# A nanobody against the helix and strand of a HicA toxin

The nanobody covered a patch of a HicA-family addiction module toxin from Candidatus Taylorbacteria, taking in one face of an early helix, the strand after it and some nearby loops.

Target sequence: MRIKLTNFTPDDVLAMFMRLGGFKISQGSKHIKVTHTTSGKATTIPRHSRVDPYILRSIINHFIVKELGYKIDDVYSSLKKQTKSLTR

Starting nanobody: QVQLQESGGGLVQAGGSLRLSCAVSGIDFSRYTLYWYRQAPGKQRELVAIILSTGDSAYADSAKGRFTISRDNTKNTVYLQMDNLKPEDTAVYYCNAWRLTLSYWGQGTQVTVSS

Predicted starting complex, target first:
């Protein structure tokens, strides 16, 4: 299943990791570090107004699914947009 | 001027409960995502709970089933109800408000859980 990955914020992606489970999220200076607790493997999320769709697709398909073995359907059910999130 | 002020921390026995509050002023609170982070001595600050502007919430594994984040947009306040506390929950707890590129932090409140 392919889902459109535009207009997600870093908040949405952090909530996704929290809902999936198995991750620890820690604060970096300019990036949020997300560490898979059992493997120690990690990725980072830039703290910009929105997440680049190509970056988000790579995080989902390569890091979460391919490298860590999560099911794609679980990932998509954990990923939600903030409704009515408007301009600044 | 943006201000975030945490309160409700303290010393509690293992198995006990605390409710943290974070009163926020100087922003359009209802548009912000609110976070609770914690930092134990010698450790990195880690995310405990998130509540989106929609009211949807999510929790770290260590908090699931024991902690509840909530928000009251009429009082510009975010809460963390912490039940069945354990010594490993001992940390300074920080609230954080974030929207787009804007991020604001409180000064933190100490939670100490004794065995």
């Amino acid at each position: 299943m392919r889902i459109k990955l535009t207009n997600f914020t870093p908040d949405d992606v952090l909530a996704m990791f929290m809902r999936l489970g198995g991750f620890k999220i820690s604060q970096g200076s300019k990036h949020i570090k997300v560490t898979h607790t059992t493997s120690g493997k990690a990725t980072t999320i830039p703290r910009h107004s929105r997440v680049d769709p190509y970056i988000l697709r790579s995080i989902i398909n390569h890091f979460i699914v391919k490298e860590l073995g999560y099911k794609i359907d679980d990932v998509y059910s954990s990923l939600k947009k903030q409704t009515k999130s408007l301009t600044r | 001027q943006v201000q975030l002020q945490e309160s409700g921390g303290g010393l509690v026995q293992a198995g006990g409960s605390l409710r943290l509050s974070c009163a926020v002023s100087g922003i359009d609170f209802s548009r912000y995502t609110l976070y609770w982070y914690r930092q134990a001595p010698g450790k990195q600050r880690e995310l405990v709970a998130i509540i989106l502007s929609t009211g949807d919430s999510a929790y770290a594994d260590s908090a699931k089933g024991r902690f509840t984040i909530s928000r009251d947009n009429t009082k510009n306040t975010v809460y963390l109800q912490m039940d069945n506390l354990k010594p490993e929950d001992t940390a300074v707890y920080y609230c954080n408000a974030w929207r787009l590129t804007l991020s604001y932090w409180g000064q933190g409140t100490q939670v100490t859980v004794s065995s």

Numbering runs sequentially along each chain and follows no antibody scheme. All structures and binding effects were predictions from computer models of the interface, and none was measured.

The target helix presented acidic Asp11 and Asp12, nonpolar Leu14, Ala15 and Met18, and then Arg19. The nanobody's CDR1 and CDR2 met this helix, its framework ran alongside the target strand at Ile25 to Gln27, and CDR3 reached toward the target's Pro10, Arg47 and Ser49. Each variant was made from the best design so far, called the parent, and compared with it.

## CDR1 and CDR2 along the helix

The first variant combined I50R in CDR2 with T101Y in CDR3 and was a much poorer predicted binder. Ile50 had rested against the target's Asp11, while Thr101 had no consistent contact. Arginine might seem a natural partner for aspartate, but the variant could not be placed reliably on the target. Crowding by the long side chain was one possibility, although the two replacements could not be separated.

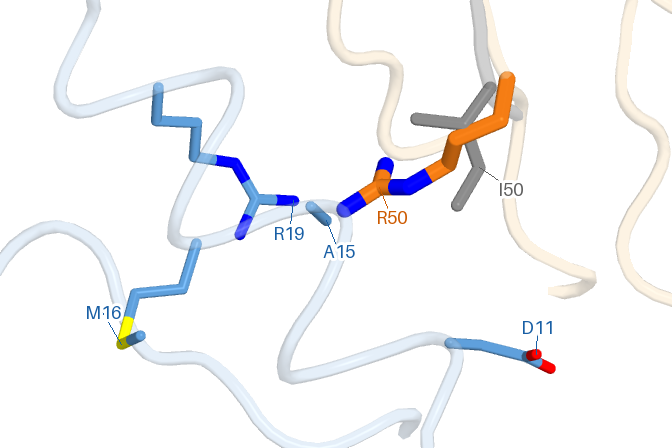
I50R laid onto the parent's pose near target Asp11, Ala15, Met16 and Arg19, with the old side chain gray, the new one orange and target residues blue. Throughout, dashed lines are the polar contacts of just the one model drawn; a bond that most other predictions lack is treated as absent in the text.

With A58Y in CDR2, the nanobody was predicted to bind far more weakly. The methyl group of Ala58 had sat against the target's Ala15 and Met18, and with tyrosine the model found no convincing arrangement. The helix probably lay too close to admit a ring.

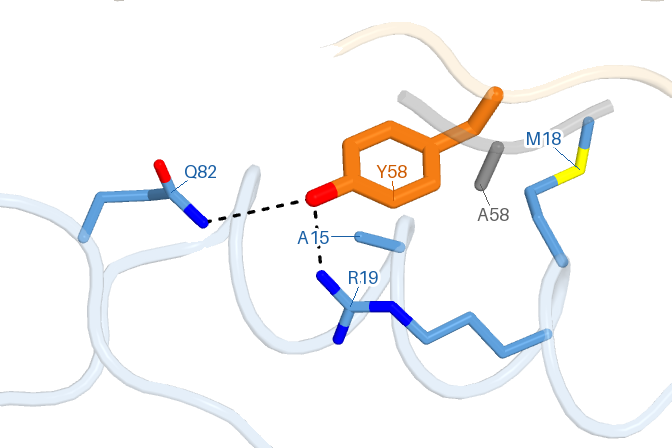
A58Y with target Ala15, Met18, Arg19 and Gln82.

Pairing Y59K in CDR2 with L102V in CDR3 left predicted binding about the same. Lysine only grazed the target's Met18, as tyrosine had, and neither leucine nor valine at 102 engaged the target consistently. Both positions seemed peripheral.

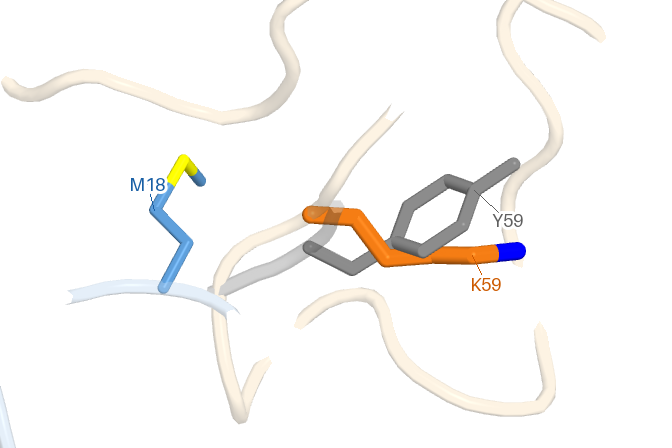
Y59K beside target Met18.

T33S in CDR1, together with Y59L, also made little difference to predicted binding. Thr33 had nestled against the target's Asp11 and hydrogen-bonded to both it and Gln82. Serine, which keeps the hydroxyl but lacks the methyl, preserved the Asp11 interactions and lost the bond to Gln82. Leu59 remained at the fringe of Met18.

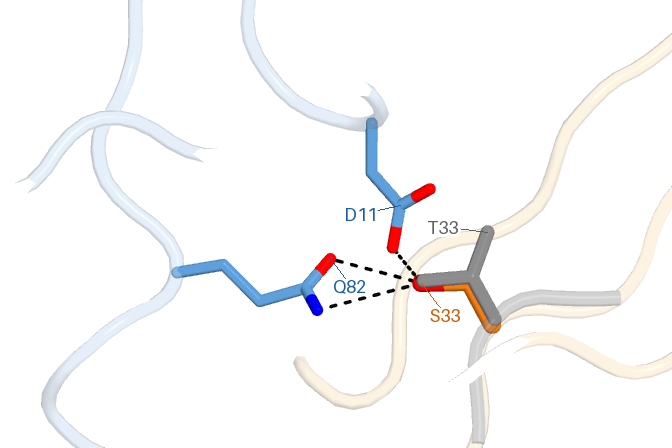
T33S with target Asp11 and Gln82.

Y59R alone gave a comparable predicted binder. Arginine, too, merely brushed the target's Met18. With aromatic, aliphatic and charged residues all tolerated, this side chain apparently contributed little.

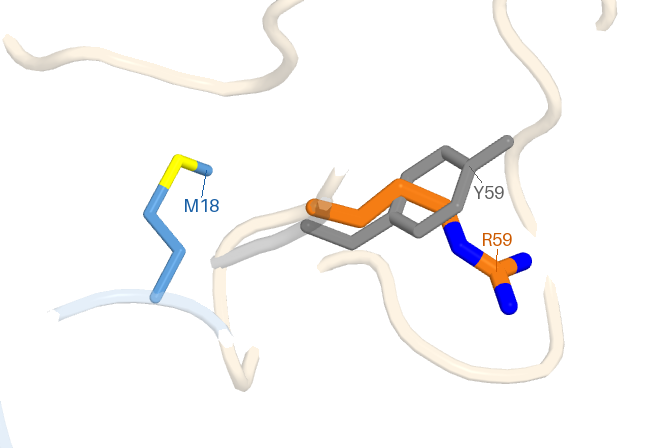
Y59R beside target Met18.

The variant carrying I50Q and D56R, both in CDR2, was predicted to bind much more weakly. In the parent, Ile50 had touched the target's Asp11, and Asp56 had lain just within reach of its Arg19 and Lys80. No dependable pose emerged for the variant. An amide may have been a poor substitute for isoleucine, or the new arginine may have been repelled by those basic neighbors; this pair could not distinguish the explanations.

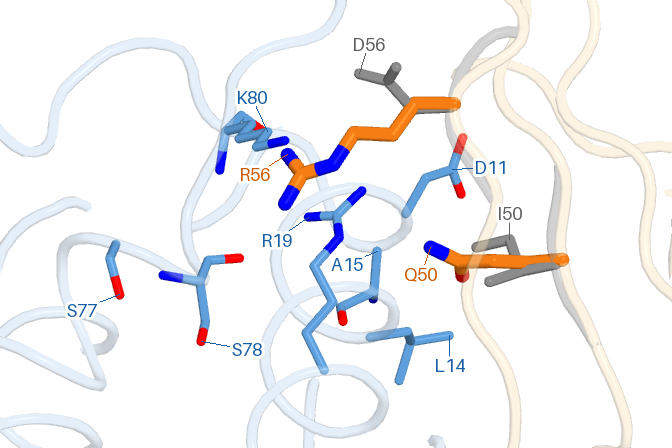
D56R and I50Q laid onto the parent's pose, with target Asp11, Leu14, Ala15, Arg19 and Lys80 among the residues drawn.

T33M produced a far poorer predicted binder. Methionine still touched the target's Asp11 and Gln82 but could not reproduce threonine's hydrogen bonds. The binder's Leu47 gained contact with target Leu14 while losing its backbone bond to Ile25, and the binder's Tyr35 and Leu52 came away from Leu14 and Asp11, respectively. A longer, nonpolar side chain seemed to unsettle the fit around the aspartate.

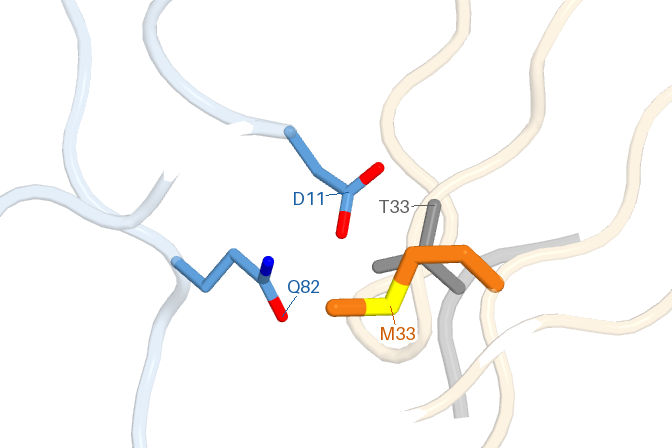
T33M with target Asp11 and Gln82.

T33L was likewise predicted to bind far more weakly. Leucine lay against the target's Asp11 without a hydrogen bond. The binder's Ile50 and Leu52 lost touch with that aspartate, and its Tyr35 with Leu14, although framework Tyr37 gained a bond to target Gln27. Alongside the serine result, this suggested that position 33 suited a small residue with a hydroxyl.

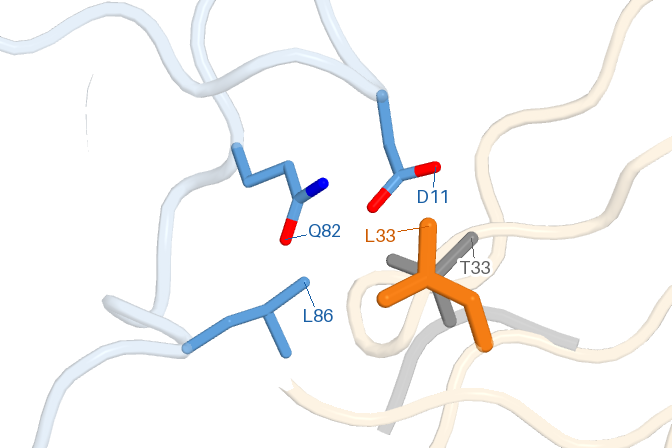
T33L with target Asp11, Gln82 and Leu86.

## CDR3 beside the target's Pro10 and Arg47

Replacement W98I gave a better predicted binder. Tryptophan had leaned on the target's Pro10 and Arg47, whereas isoleucine kept only Arg47. Elsewhere, the binder's Tyr37 formed a hydrogen bond to Gln27 and its Leu47 reached Leu14. The Tyr35 contact with Leu14, the Leu47 backbone bond to Ile25 and the Trp105 contact with Gln27 were lost. Several of these shifts had also appeared in poorer variants, so the contacts did not explain the gain. W98I was carried forward.

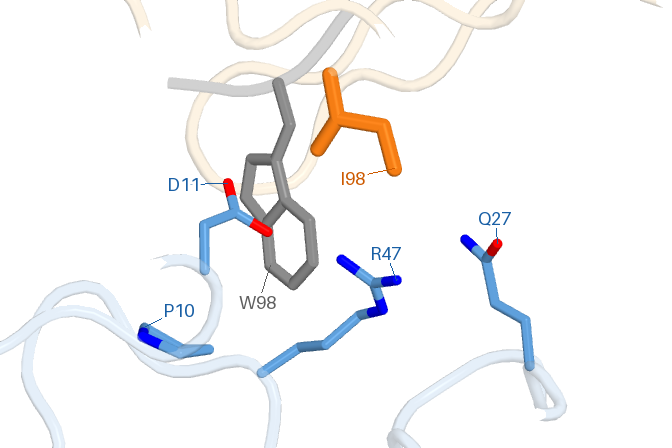
W98I with target Pro10, Asp11, Gln27 and Arg47.

## The residues around the target's Asp11 and Asp12

On this new parent, T33N was predicted to bind more weakly. Asparagine kept threonine's hydrogen bond to the target's Asp11 but not its close packing there. The binder's Tyr35 moved against Asp11 and Leu47 recovered its backbone bond to Ile25, while Ser57 lost a backbone bond to Arg19 and Leu100 left Ser49. Hydrogen bonding alone was apparently insufficient at 33, where size and shape also seemed to matter.

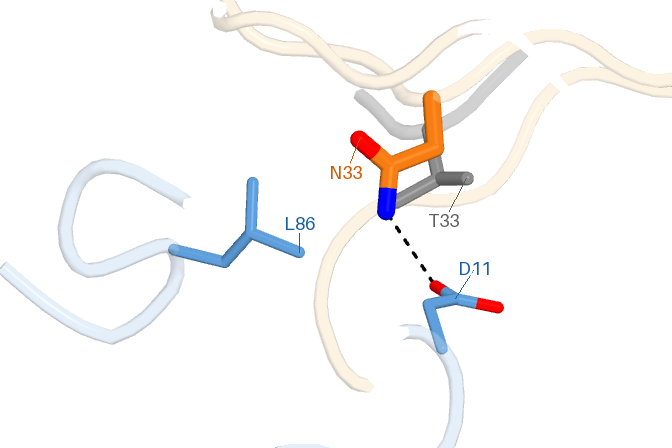
T33N with target Asp11 and Leu86.

I50L made the nanobody a poorer predicted binder. In this parent, Ile50 touched the target's Asp11, Leu14 and Met18; leucine kept the latter two but exchanged Asp11 for Ala15. Because the residues are isomers of similar hydrophobicity, the likely difference was shape, with isoleucine's branch near the backbone fitting the helix better.

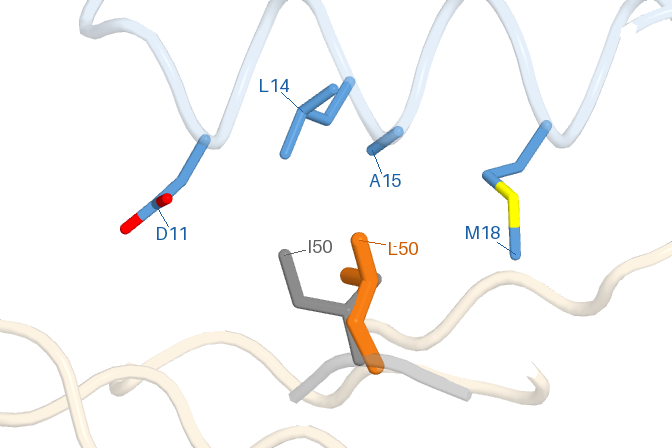
I50L with target Asp11, Leu14, Ala15 and Met18.

Predicted binding was essentially unchanged by L52A in CDR2. Leucine had by then been resting on the target's Asp12, and alanine touched Gln82 instead. The binder's Gln44, Arg45 and Leu47 gained contacts along the target strand, while the bonds from Tyr37 to Gln27 and from Ser57 to Arg19 disappeared. Either leucine had contributed little or these shifts made up for its removal.

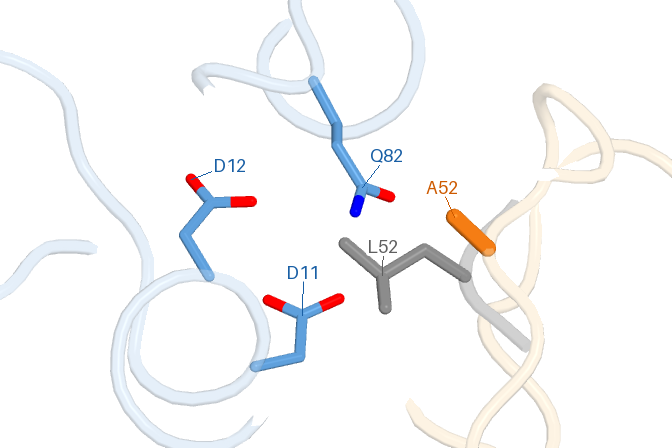
L52A with target Asp11, Asp12 and Gln82.

With L52F, the nanobody was predicted to bind more tightly. Where leucine had reached only the target's Asp12, phenylalanine spread across Asp11, Asp12, Ala15 and Gln82. The binder's Tyr35 also settled against Asp11, and Gln44 both touched and hydrogen-bonded to Ser26, while the same Tyr37 and Ser57 bonds were lost as with alanine. The broad ring plausibly filled space between the helix and Gln82 that leucine had left open. This variant became the parent.

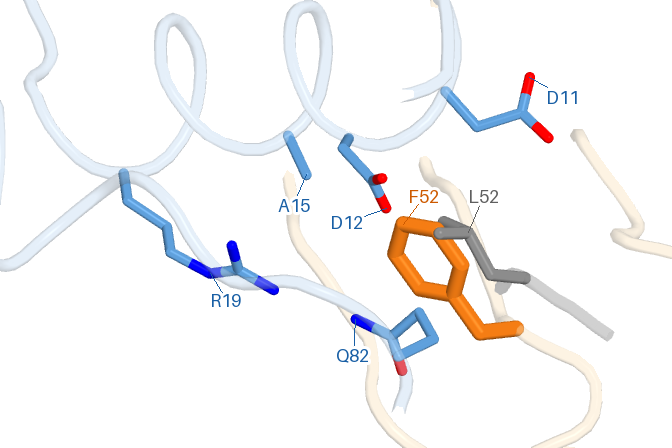
L52F with target Asp11, Asp12, Ala15, Arg19 and Gln82.

## CDR2 between the target's Arg19 and Gln82

T54S had no appreciable effect on predicted binding. Thr54 had both touched and hydrogen-bonded to the target's Gln82, and serine retained just the bond. The methyl group therefore appeared dispensable.

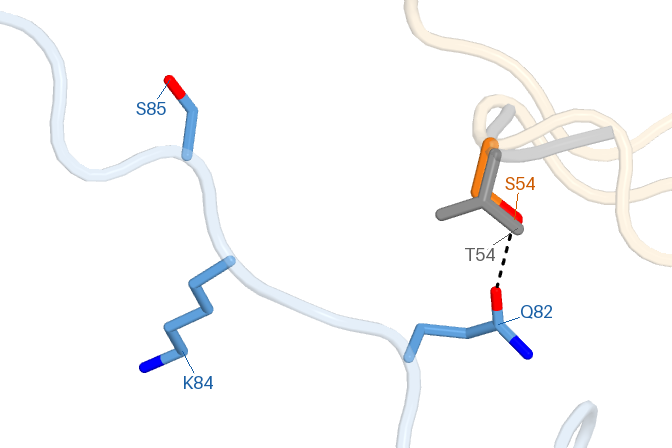
T54S with target Gln82, Lys84 and Ser85.

The S57L variant was an equivalent predicted binder. Ser57 had made only glancing contact with the target's Arg19, whereas Leu57 bonded to it through the backbone, which requires no particular side chain. The binder's Asp56 gained contact with Gln82 and its Ala58 with Arg19, but these additions brought no clear benefit.

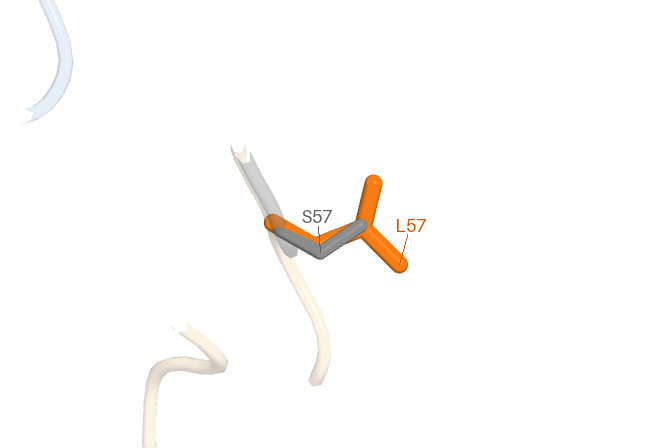
S57L, with no target residue near enough to be drawn.

D56G yielded a much poorer predicted binder. In this parent, Asp56 formed a salt bridge with the target's Arg19 and a hydrogen bond with Gln82. Glycine could make neither and scarcely reached Gln82, and the binder's Leu47 also lost Leu14. The carboxylate was probably an important anchor, consistent with the earlier variant containing D56R, though glycine may also have loosened the loop.

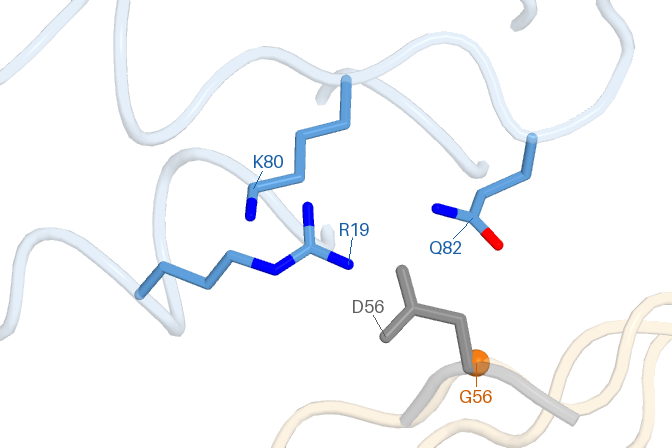
D56G with target Arg19, Lys80 and Gln82.

F52S was predicted to bind more weakly. Serine touched only the target's Gln82, giving up the ring's coverage of Asp11, Asp12 and Ala15. The binder's Tyr35 no longer lay against Asp11, Thr54 lost its bond to Gln82, and Asp56 lost its salt bridge to Arg19. Phenylalanine thus seemed to steady its neighbors as well as supplying contact of its own.

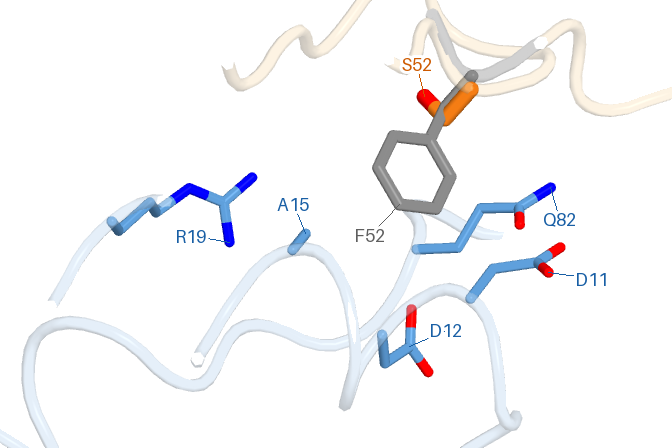
F52S with target Asp11, Asp12, Ala15, Arg19 and Gln82.

## CDR1 at Asp11 and CDR3 at Ser49

Combining Y35H in CDR1 with L100G in CDR3 produced a better predicted binder. Histidine preserved tyrosine's hydrogen bond to the target's Asp11 without pressing against it, and the binder's Thr33 lost its own bond to that residue. Glycine at 100 remained as marginal to the target's Ser49 as leucine had been. A smaller ring may have suited the aspartate, or glycine may have relaxed CDR3, but the contacts offered no clear explanation and neither replacement was tested alone. Both were kept.

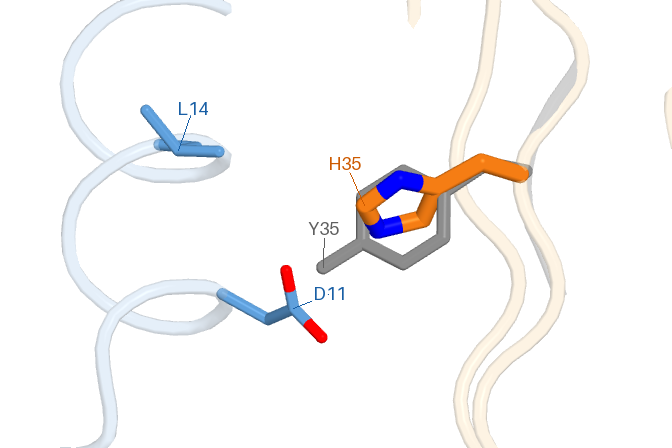
Y35H with target Asp11 and Leu14.

## The interface as a whole

That variant, carrying Y35H, L52F, W98I and L100G, was the best of the run. It had a confidently modelled interface and was predicted to bind far more tightly than the starting nanobody.

Final nanobody: QVQLQESGGGLVQAGGSLRLSCAVSGIDFSRYTLHWYRQAPGKQRELVAIIFSTGDSAYADSAKGRFTISRDNTKNTVYLQMDNLKPEDTAVYYCNAIRGTLSYWGQGTQVTVSS

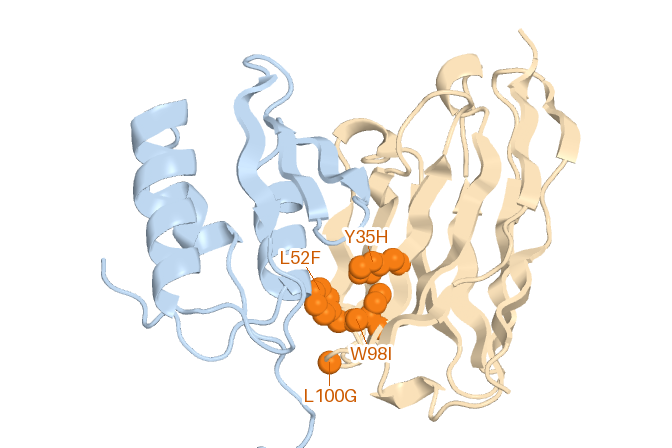
The final complex, with the target pale blue, the nanobody pale orange and side chains that differ from the start as orange spheres.

Around the target's Asp11, the predictions favored a small hydroxyl-bearing residue, threonine or serine, at binder position 33 and were compatible with a hydrogen-bonding ring at 35. Along the helix they favored isoleucine at 50 and alanine at 58, facing the target's nonpolar Met18, and phenylalanine at 52, bridging the helix and Gln82. They also favored aspartate at 56, which in the final model paired with both Arg19 and Lys80, while either threonine or serine at 54 could bond to Gln82.

In CDR3, isoleucine was preferred to tryptophan at 98, and glycine at 100 was supported only in combination with His35. The framework supplied the rest of the modelled interface: Arg45 and Leu47 paired backbones with the target strand, Leu47 also covered Leu14 and Met18, and Asp61 and Lys64 bonded to the target backbone at the end of the helix. These framework residues were never varied, so their side-chain preferences remained unknown. Positions 57 and 59 tolerated the replacements tried.

The predictions argued against larger side chains at 33, a bulky ring at 58, shrinking Phe52 to serine, removing the acid at 56, and even the modest exchange of isoleucine for leucine at 50.